Q: What surface of the target does this antibody cover, and what are the starting sequences?

A: The Fv covers a short helix and neighbouring loops of a HIT domain-containing protein. All structures and outcomes here are model predictions, not experimental results.

Target: MKTIFSKIINKEIKADIVYEDDDIIAFKDIYPAAPIHILFVPKKEIQNLAYATEDDLILLGKIQLAIAKVARDLGIDKEGYRVVSNIGDFGGQTVQQMHYHLLGGKKLGTKMD

Starting design: VH: EVQLVESGGGLVQPGGSLRLSCAASEFNVEEYNMSWVRQAPGKGLEWVSVIARGGTTYYADSVKGRFTISRDSSKNTLYLQMNSLRAEDTAVYYCARLNKDGAFEYWGQGTLVTVSS VL: DIQMTQPPSPLFASVGDRVTITCRASQSIVDFLAWYQQKPGKAPKLLIYKASTLQSGVPSRFSGSGSETEFTLTISSLQPDDFATYYCQQNLQLPVTFGQGTKVEIK

The predicted pose of the binder on its target:
């Protein structure tokens, strides 16, 4: 599948990259929902969490740790932040490639829908 | 129904200032990405500015440093402060709400700004 | 900046015609393309977003296709209400940019 995220991973489309290693790329959302809104995308092409397998155990852990590291580097770790991954149409997934949202930099509402 | 109503347009001399307002109904302006788009008489559409839900603002190069987009959630209103106006800023200014995919799904009817000596 | 190019105006057509309007992006925009209709003295109206998704309330005679750099808006059977100017718009990156517009006029 060929999404905007796969093009960003392959450097075909520019993004404001905040973190990158061999397995994960993270970049700012163009229309952030909060003062800090960063997308974390595994370089392995997985559609969403429902398609992850036991082979992805370490990768899923690395994503969470990368999120925590970036949140600390941005200074939002003590006040708090939200981590979201949307799965499927009803979950609000608009790009059909696994990604996690890091949202912070303000007091977030508690509404979950 | 969603409605957007622009106001504040008028005739102004070069170097002058105006503030445009866009009153929204049936939704909260802070929950959507909101934009100003303008159209010079007889010309095409030109994006001016956007304010993202999270508060980040962006501007076209032609207005950067002169225009400021903002919103007031208590009044449910989007604003465009226009300073140092030039003749080329003459246009109908539209307020628009973006959908999740970045398209302008709702538009106001526009307010005319004329910059002339 | 991403340049959006539409055919020169006007495009002449008759009621009942199949009308196609093209839009070319100067670089890939994936499917981050929208189409708008505008009539004189009126605000633009969203027709198509995400290259091919029909906006709610828009007649099914309108359709969009294409990806990457080449996009097409199609009106399957032109109606009197469809004489208007049509704009394409990319929203992949800032600045958001529009095509120059294609005016559909009566033949």
């Amino acid at each position: 599948m060929k999404t905007i995220f796969s093009k960003i991973i392959n450097k075909e489309i520019k993004a404001d990259i905040v973190y990158e290693d061999d397995d994960i790329i993270a970049f700012k959302d163009i229309y952030p929902a909060a003062p800090i809104h960063i997308l974390f995308v595994p370089k392995k092409e997985i559609q969403n969490l429902a398609y992850a397998t036991e082979d992805d155990l370490i990768l899923l852990g690395k994503i969470q740790l990368a999120i925590a590291k970036v949140a600390r580097d941005l200074g939002i770790d003590k006040e708090g932040y939200r981590v979201v991954s949307n799965i499927g149409d009803f979950g609000g997934q608009t790009v059909q490639q696994m990604h996690y949202h890091l949202l912070g930099g303000k007091k977030l509402g508690t509404k979950m829908d | 129904e969603v409605q957007l109503v622009e106001s504040g347009g008028g005739l102004v001399q070069p170097g002058g200032s105006l503030r445009l307002s866009c009153a929204a109904s049936e939704f909260n302006v802070e929950e959507y990405n909101m934009s100003w788009v303008r159209q010079a008489p007889g010309k095409g559409l030109e994006w001016v500015s956007v304010i993202a839900r999270g508060g980040t603002t962006y501007y076209a190069d032609s207005v950067k440093g002169r225009f400021t987009i903002s919103r007031d959630s208590s009044k449910n209103t989007l604003y465009l402060q226009m300073n140092s106006l030039r003749a080329e800023d003459t246009a109908v200014y539209y307020c628009a709400r973006l959908n999740k995919d970045g398209a302008f799904e709702y538009w106001g009817q526009g307010t005319l700004v004329t910059v002339s000596s | 900046d991403i340049q959006m190019t539409q055919p020169p105006s006007p495009l002449f057509a008759s009621v009942g015609d199949r009308v196609t309007i093209t839009c070319r992006a100067s670089q890939s925009i994936v499917d981050f393309l929208a189409w708008y209709q505008q009539k004189p003295g009126k605000a633009p109206k969203l027709l198509i977003y995400k290259a091919s998704t029909l906006q709610s309330g828009v007649p099914s005679r309108f359709s969009g296709s294409g990806s990457e750099t080449e996009f097409t808006l199609t009106i399957s059977s032109l109606q009197p209400d469809d004489f208007a100017t049509y704009y394409c718009q990319q929203n992949l990156q800032l600045p958001v940019t529009f095509g120059q517009g294609t005016k559909v006029e009566i033949k």

Numbering is sequential along each chain, and residues without a heavy-chain or light-chain label are the target's. The heavy chain surrounds the loop from Ile30 to Ala33, while the light chain reaches Ile4 and Lys7 in the helix. Each round mutates the template, the best design so far.

Q: Heavy-chain Tyr58 hydrogen-bonds to the Ile30 backbone, and light-chain Phe32 rests on Ile4. Would you expect heavy-chain Y58W + light-chain F32A to help engagement?

A: No, it should hinder it. Tryptophan only grazes Ile30 and alanine loses Ile4, so either the missing hydrogen bond or the missing ring could be responsible.

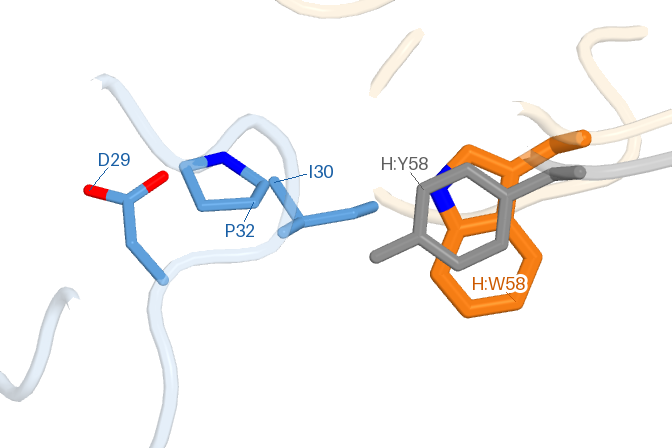
Heavy-chain Y58W near target Asp29, Ile30 and Pro32, with the old side chain gray, the new orange and target residues blue. Dashes in these pictures mark polar contacts in a single prediction; the discussion ignores those that don't recur across predictions.

Q: Heavy-chain Arg53 touches Ala33, and heavy-chain Leu98 touches Tyr31. Is heavy-chain R53L + L98T likely to harm binding?

A: Yes, likely very harmful. The antibody shifts, with leucine meeting Ala34 and Pro35. Threonine still reaches Tyr31, but heavy-chain Asn33, Val50 and Ala52 leave it, probably dismantling its pocket.

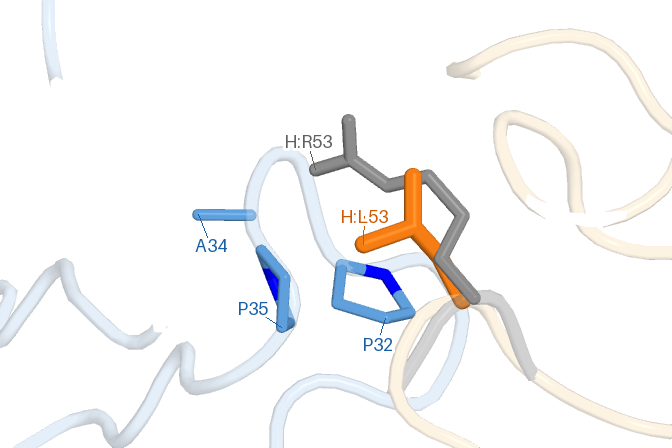
Heavy-chain R53L near target Pro32, Ala34 and Pro35, the old binder overlaid on the new pose.

Q: Heavy-chain Gly54 and Tyr58 hydrogen-bond to the backbones of Pro32 and Ile30, respectively. Is binding gained or reduced with heavy-chain G54E + Y58E?

A: Greatly reduced, by prediction. No reliable binding arrangement emerges, so contacts cannot explain it. Two carboxylates may suit this largely nonpolar loop poorly.

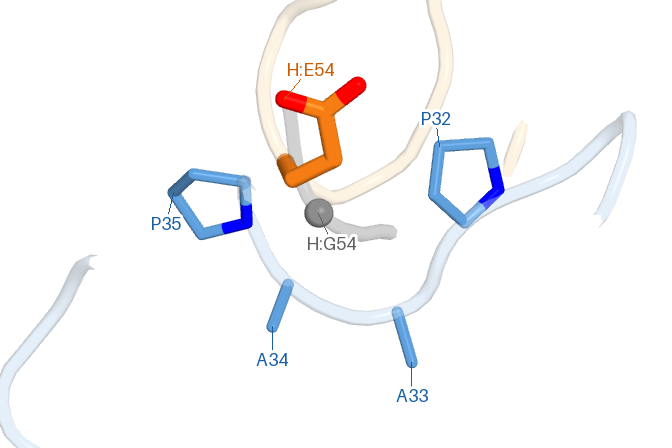
Heavy-chain G54E near target Pro32 to Pro35.

Q: Where does heavy-chain G54Y + L98Q land relative to the template, given that those positions contact Pro32 and Tyr31?

A: Far below it in the predictions, with the antibody's placement uncertain. Plausibly, position 54 lacks room for a side chain, or glutamine is too polar beside Tyr31.

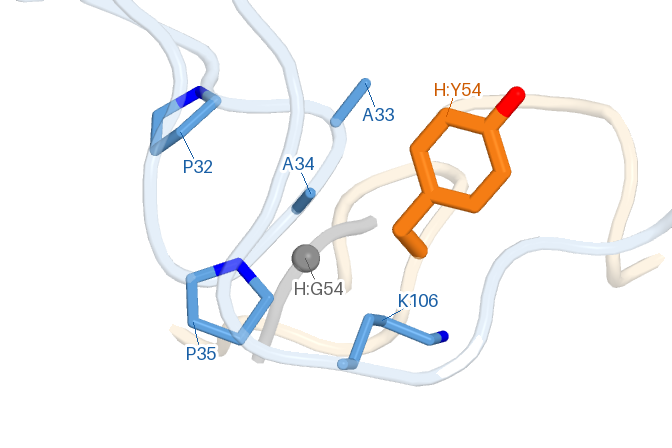
Heavy-chain G54Y near target Pro32 to Pro35 and Lys106.

Q: Light-chain Ser28 brushes Lys7, and light-chain Leu94 lies against Ile30 and Tyr31. Should light-chain S28I + L94A help?

A: No, it should weaken engagement. Isoleucine packs against Lys7, but alanine holds neither loop residue. The peripheral gain apparently cannot repay that hydrophobic loss.

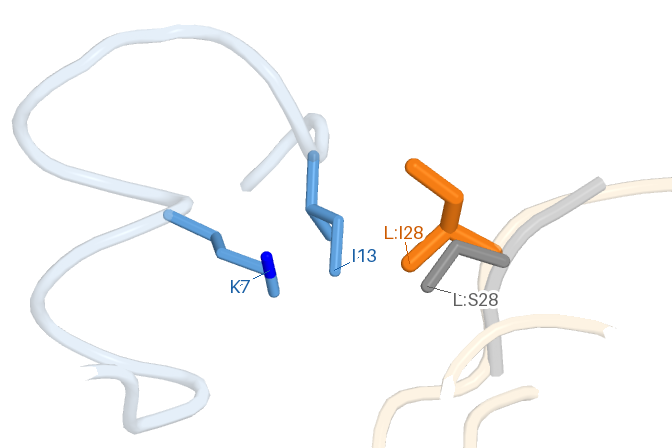
Light-chain S28I near target Lys7 and Ile13.

Q: Light-chain Lys50 and Val96 only skim Thr94 and Tyr31, respectively. Is light-chain K50S + V96F likely to be harmful?

A: Yes, likely severely, and no dependable pose is found. Such faint original contacts explain little, though phenylalanine might crowd the space around Tyr31.

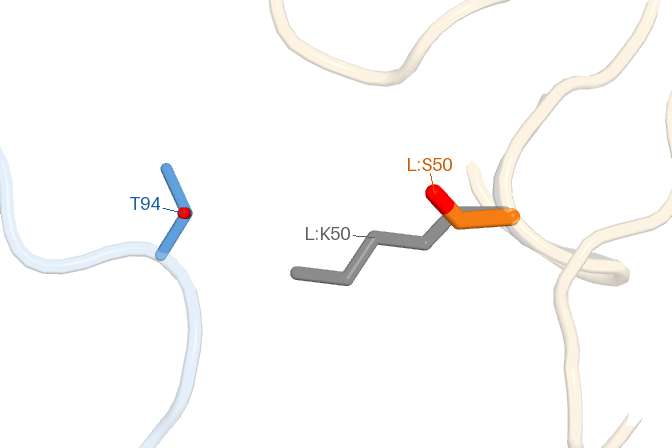
Light-chain K50S near target Thr94, the variant overlaid on the earlier pose.

Q: Heavy-chain Asp101 has no lasting contact, and light-chain Phe32 touches Ile4. Is binding gained or reduced with heavy-chain D101Y + light-chain F32Y?

A: Predicted binding is gained, and this becomes the template. Light-chain Tyr32 keeps Ile4, while heavy-chain Tyr101 and Lys100 both settle against Thr94. Heavy-chain Tyr58 adds packing with Ile30 as light-chain Leu94 releases it. Recruiting a second target loop may explain the gain, though neither mutation is tested alone.

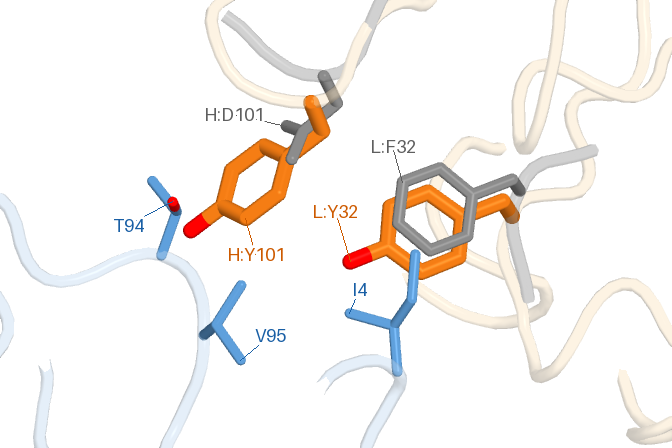
Light-chain F32Y and heavy-chain D101Y with target Ile4, Thr94 and Val95.

Q: Heavy-chain Tyr58 now both hydrogen-bonds and packs with Ile30, and heavy-chain Lys100 touches Thr94. Where does heavy-chain Y58W + K100N land?

A: Below the template, as modelled. Asparagine loses Thr94, and tryptophan again hardly reaches Ile30. Both Y58W variants decline, suggesting that the tyrosine hydroxyl matters, although each carries another mutation.

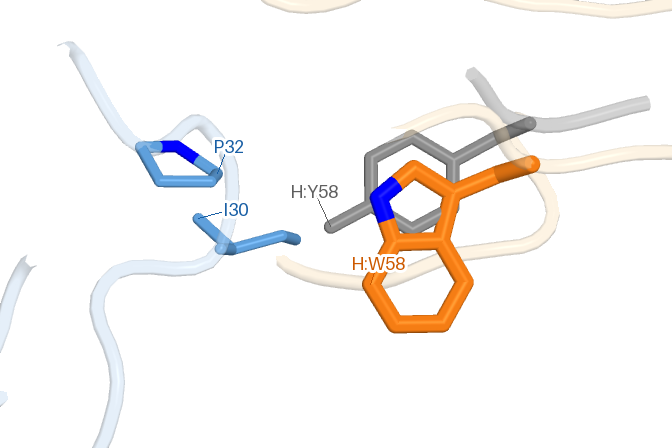
Heavy-chain Y58W near target Ile30 and Pro32.

Q: Heavy-chain Lys100 meets Thr94, and light-chain Leu92 meets Ile4 and Ile13. Would you expect heavy-chain K100R + light-chain L92F to help?

A: No, it should hinder engagement. Both retain their partners and phenylalanine adds Lys7, but light-chain Leu94 loses Tyr31. The larger ring may nudge CDR-L3 out of place.

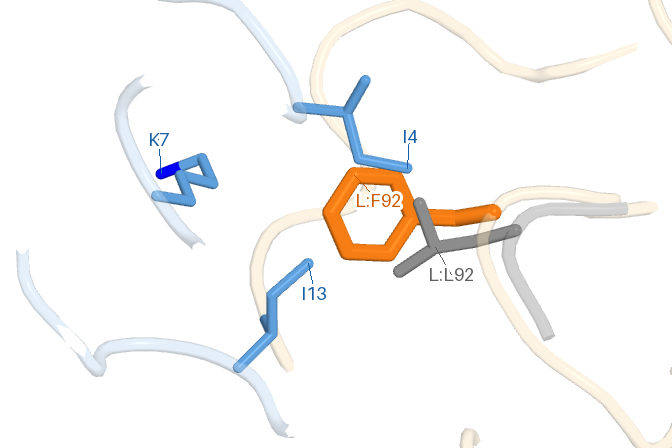
Light-chain L92F near target Ile4, Lys7 and Ile13.

Q: Heavy-chain Ala52 sits against Tyr31 and Pro32, while light-chain Asn91 hydrogen-bonds and packs with Tyr31. Is heavy-chain A52V + light-chain N91Y likely to do harm?

A: Yes, likely a great deal. Valine keeps both neighbours, but the new tyrosine makes no stable contact, and heavy-chain Asn33 and Val50 lose Tyr31. Added bulk probably distorts the pocket, outweighing a new salt bridge from heavy-chain Lys100 to Asp89.

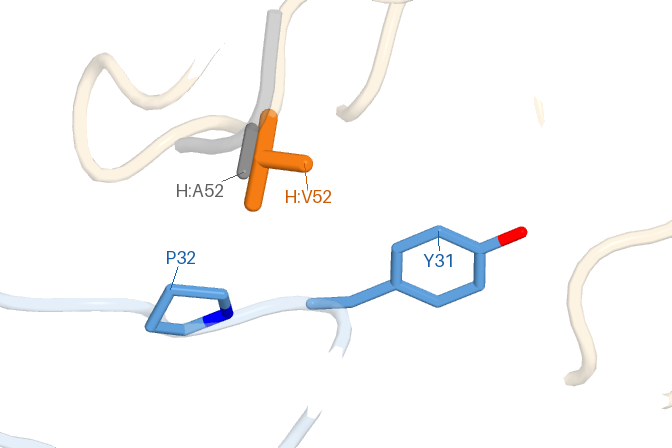
Heavy-chain A52V near target Tyr31 and Pro32.

Q: With heavy-chain Ala52 on Tyr31 and Pro32, and light-chain Leu92 on Ile4 and Ile13, is binding gained or reduced by heavy-chain A52S + light-chain L92V?

A: The prediction is a gain, so both carry forward. Each keeps its partners, and serine adds a hydrogen bond to the Pro32 backbone. Light-chain Leu94 trades Tyr31 for Ile30, and heavy-chain Tyr58 loses its Ile30 packing. A hydroxyl with little extra bulk plausibly helps, but valine may contribute too.

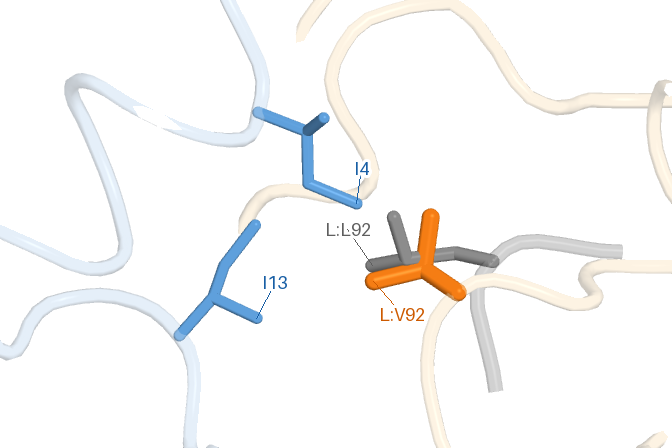
Light-chain L92V near target Ile4 and Ile13.

Q: Heavy-chain Arg53 contacts Ala33, and light-chain Gln27 grazes Glu12. Where does heavy-chain R53M + light-chain Q27R fall against the template?

A: Far below it, by prediction. The new arginine still only grazes Glu12. Methionine reaches Ala33 and Ala34, and the light chain gains contacts, but heavy-chain Val50 and Ser52 lose Tyr31, and the serine's hydrogen bond disappears. As with leucine, a hydrophobic residue at 53 may draw CDR-H2 out of register.

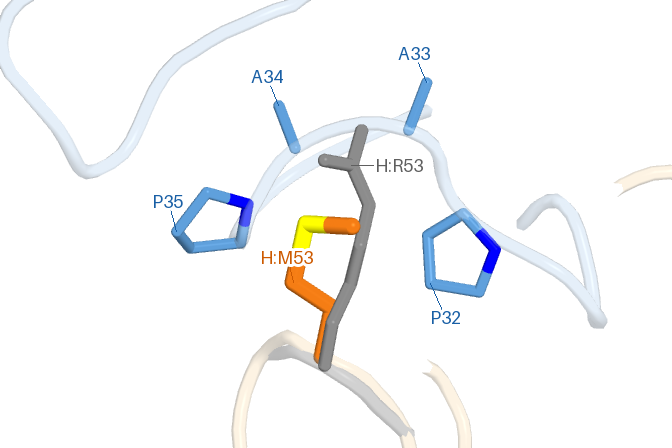
Heavy-chain R53M near target Pro32 to Pro35, the old binder overlaid on the new pose.

Q: Heavy-chain Gly54 hydrogen-bonds to Pro32, and light-chain Asn91 to Tyr31. Should heavy-chain G54V + light-chain N91L help engagement?

A: No, it should hinder it badly. Valine touches Pro32, Ala33 and Ala34, but the backbone hydrogen bond goes and heavy-chain Ser52 loses its hold. Leucine leaves Tyr31. Glycine probably permits a close approach that side chains obstruct, and leucine cannot replace asparagine's hydrogen bond.

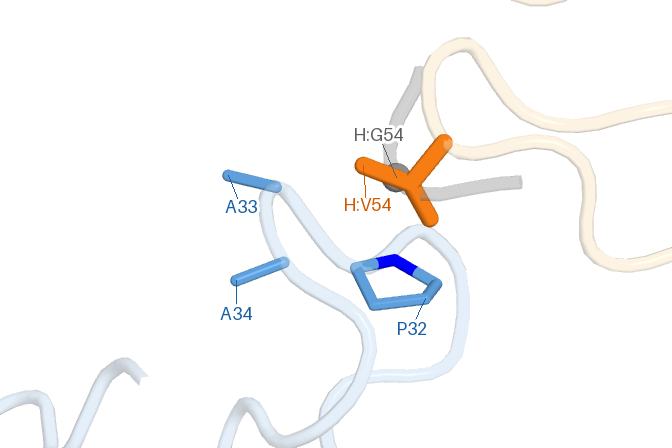
Heavy-chain G54V near target Pro32, Ala33 and Ala34.

Q: Heavy-chain Asn33 and Ser52 flank Tyr31, and the serine also holds Pro32. Is heavy-chain N33D + S52G likely to be harmful?

A: Yes, likely very harmful. Aspartate stays against Tyr31, while glycine scarcely reaches Pro32. Burying a charge, losing serine's packing and hydrogen bond, or both could explain it.

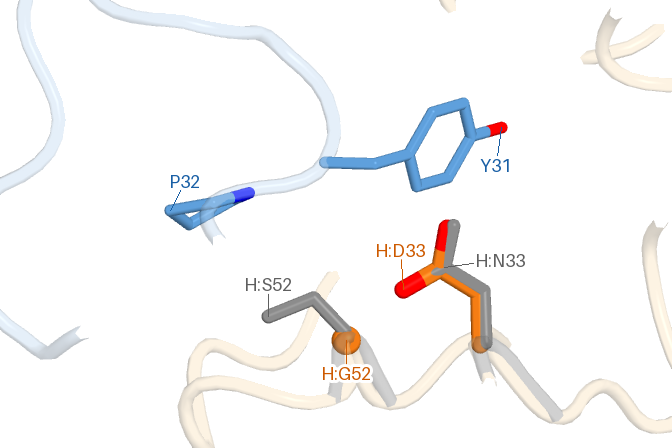
Heavy-chain S52G and N33D near target Tyr31 and Pro32.

Q: Heavy-chain Ser52 holds Tyr31 and Pro32, while light-chain Gln93 brushes Lys14 and Ile30. Is binding gained or reduced with heavy-chain S52Y + light-chain Q93Y?

A: Predicted binding is sharply reduced. The tyrosines hydrogen-bond to the Ile30 and Lys14 backbones, respectively, but the antibody moves. Heavy-chain Asn33 and Val50 lose Tyr31, and heavy-chain Gly54 loses its hydrogen bond. Position 52 seems too confined for a ring.

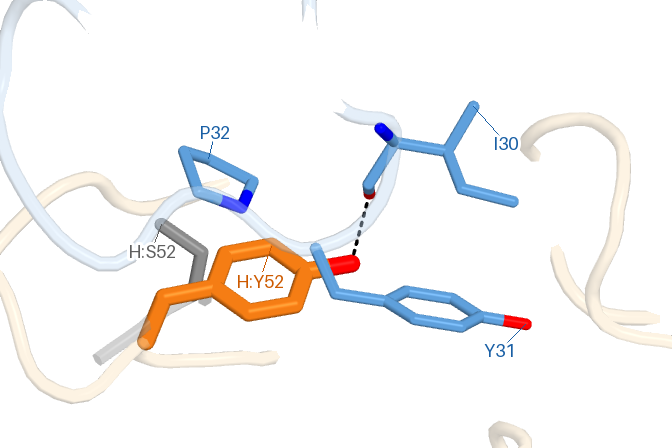
Heavy-chain S52Y near target Ile30, Tyr31 and Pro32.

Q: Heavy-chain Gly102 makes no consistent contact, and light-chain Val96 skims Tyr31. Where does heavy-chain G102R + light-chain V96P land?

A: Above the template in the predictions, so it takes over. Arginine lies against Ile30 and Tyr31, while proline remains marginal. Light-chain Leu94 returns from Ile30 to Tyr31, heavy-chain Tyr58 regains Ile30 packing, light-chain Val30 adds Thr3, and light-chain Val92 releases Ile13. Arginine's long side chain probably fills open space, though proline could also help by stiffening CDR-L3.

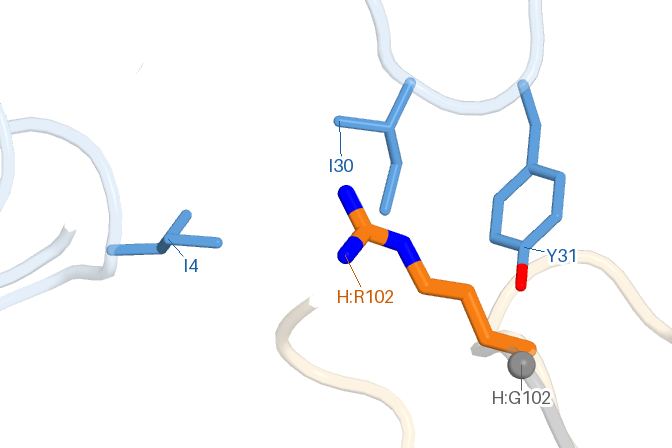
Heavy-chain G102R near target Ile4, Ile30 and Tyr31.

Q: Which design is best overall?

A: The one combining heavy-chain A52S + D101Y + G102R with light-chain F32Y + L92V + V96P. Its predicted binding is far better than the starting design's, and its interface is modelled with confidence.

Final design: VH: EVQLVESGGGLVQPGGSLRLSCAASEFNVEEYNMSWVRQAPGKGLEWVSVISRGGTTYYADSVKGRFTISRDSSKNTLYLQMNSLRAEDTAVYYCARLNKYRAFEYWGQGTLVTVSS VL: DIQMTQPPSPLFASVGDRVTITCRASQSIVDYLAWYQQKPGKAPKLLIYKASTLQSGVPSRFSGSGSETEFTLTISSLQPDDFATYYCQQNVQLPPTFGQGTKVEIK

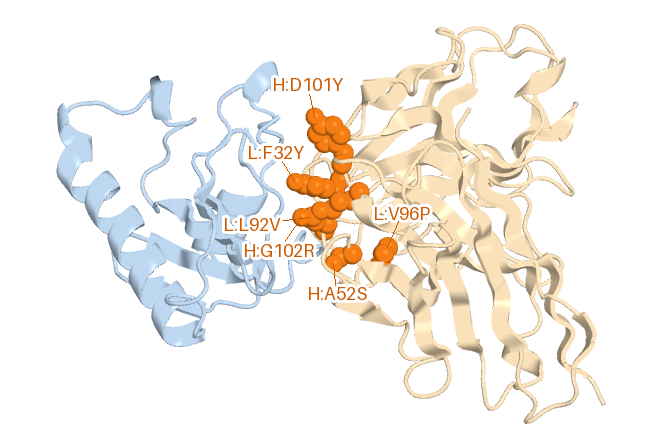
The final complex, with the target pale blue, the binder pale orange and side chains differing from the start as orange spheres.

Q: What does this target want from a binder?

A: The predictions favor enclosing Tyr31 with heavy-chain Asn33, Val50, Leu98 and Arg102, plus light-chain Leu94 and the hydrogen-bonding light-chain Asn91. Along the adjoining backbone, they favor a small hydroxyl at heavy-chain 52, glycine at 54 and tyrosine at 58, with Arg53 retained beside Ala33.

Heavy-chain Lys100 and Tyr101 extend coverage to Thr94. The helix suits an aromatic ring at light-chain 32 and compact hydrophobic residues at light-chain 30 and 92, with light-chain Glu68 pairing with Lys7.

Since mutations come in pairs, individual preferences remain inferences. Still, the predictions argue against bulk at heavy-chain 52 and 54 or light-chain 91, hydrophobic replacements at heavy-chain 53, acidic residues against the Tyr31 loop, and peripheral contacts gained at the expense of the Tyr31 pocket.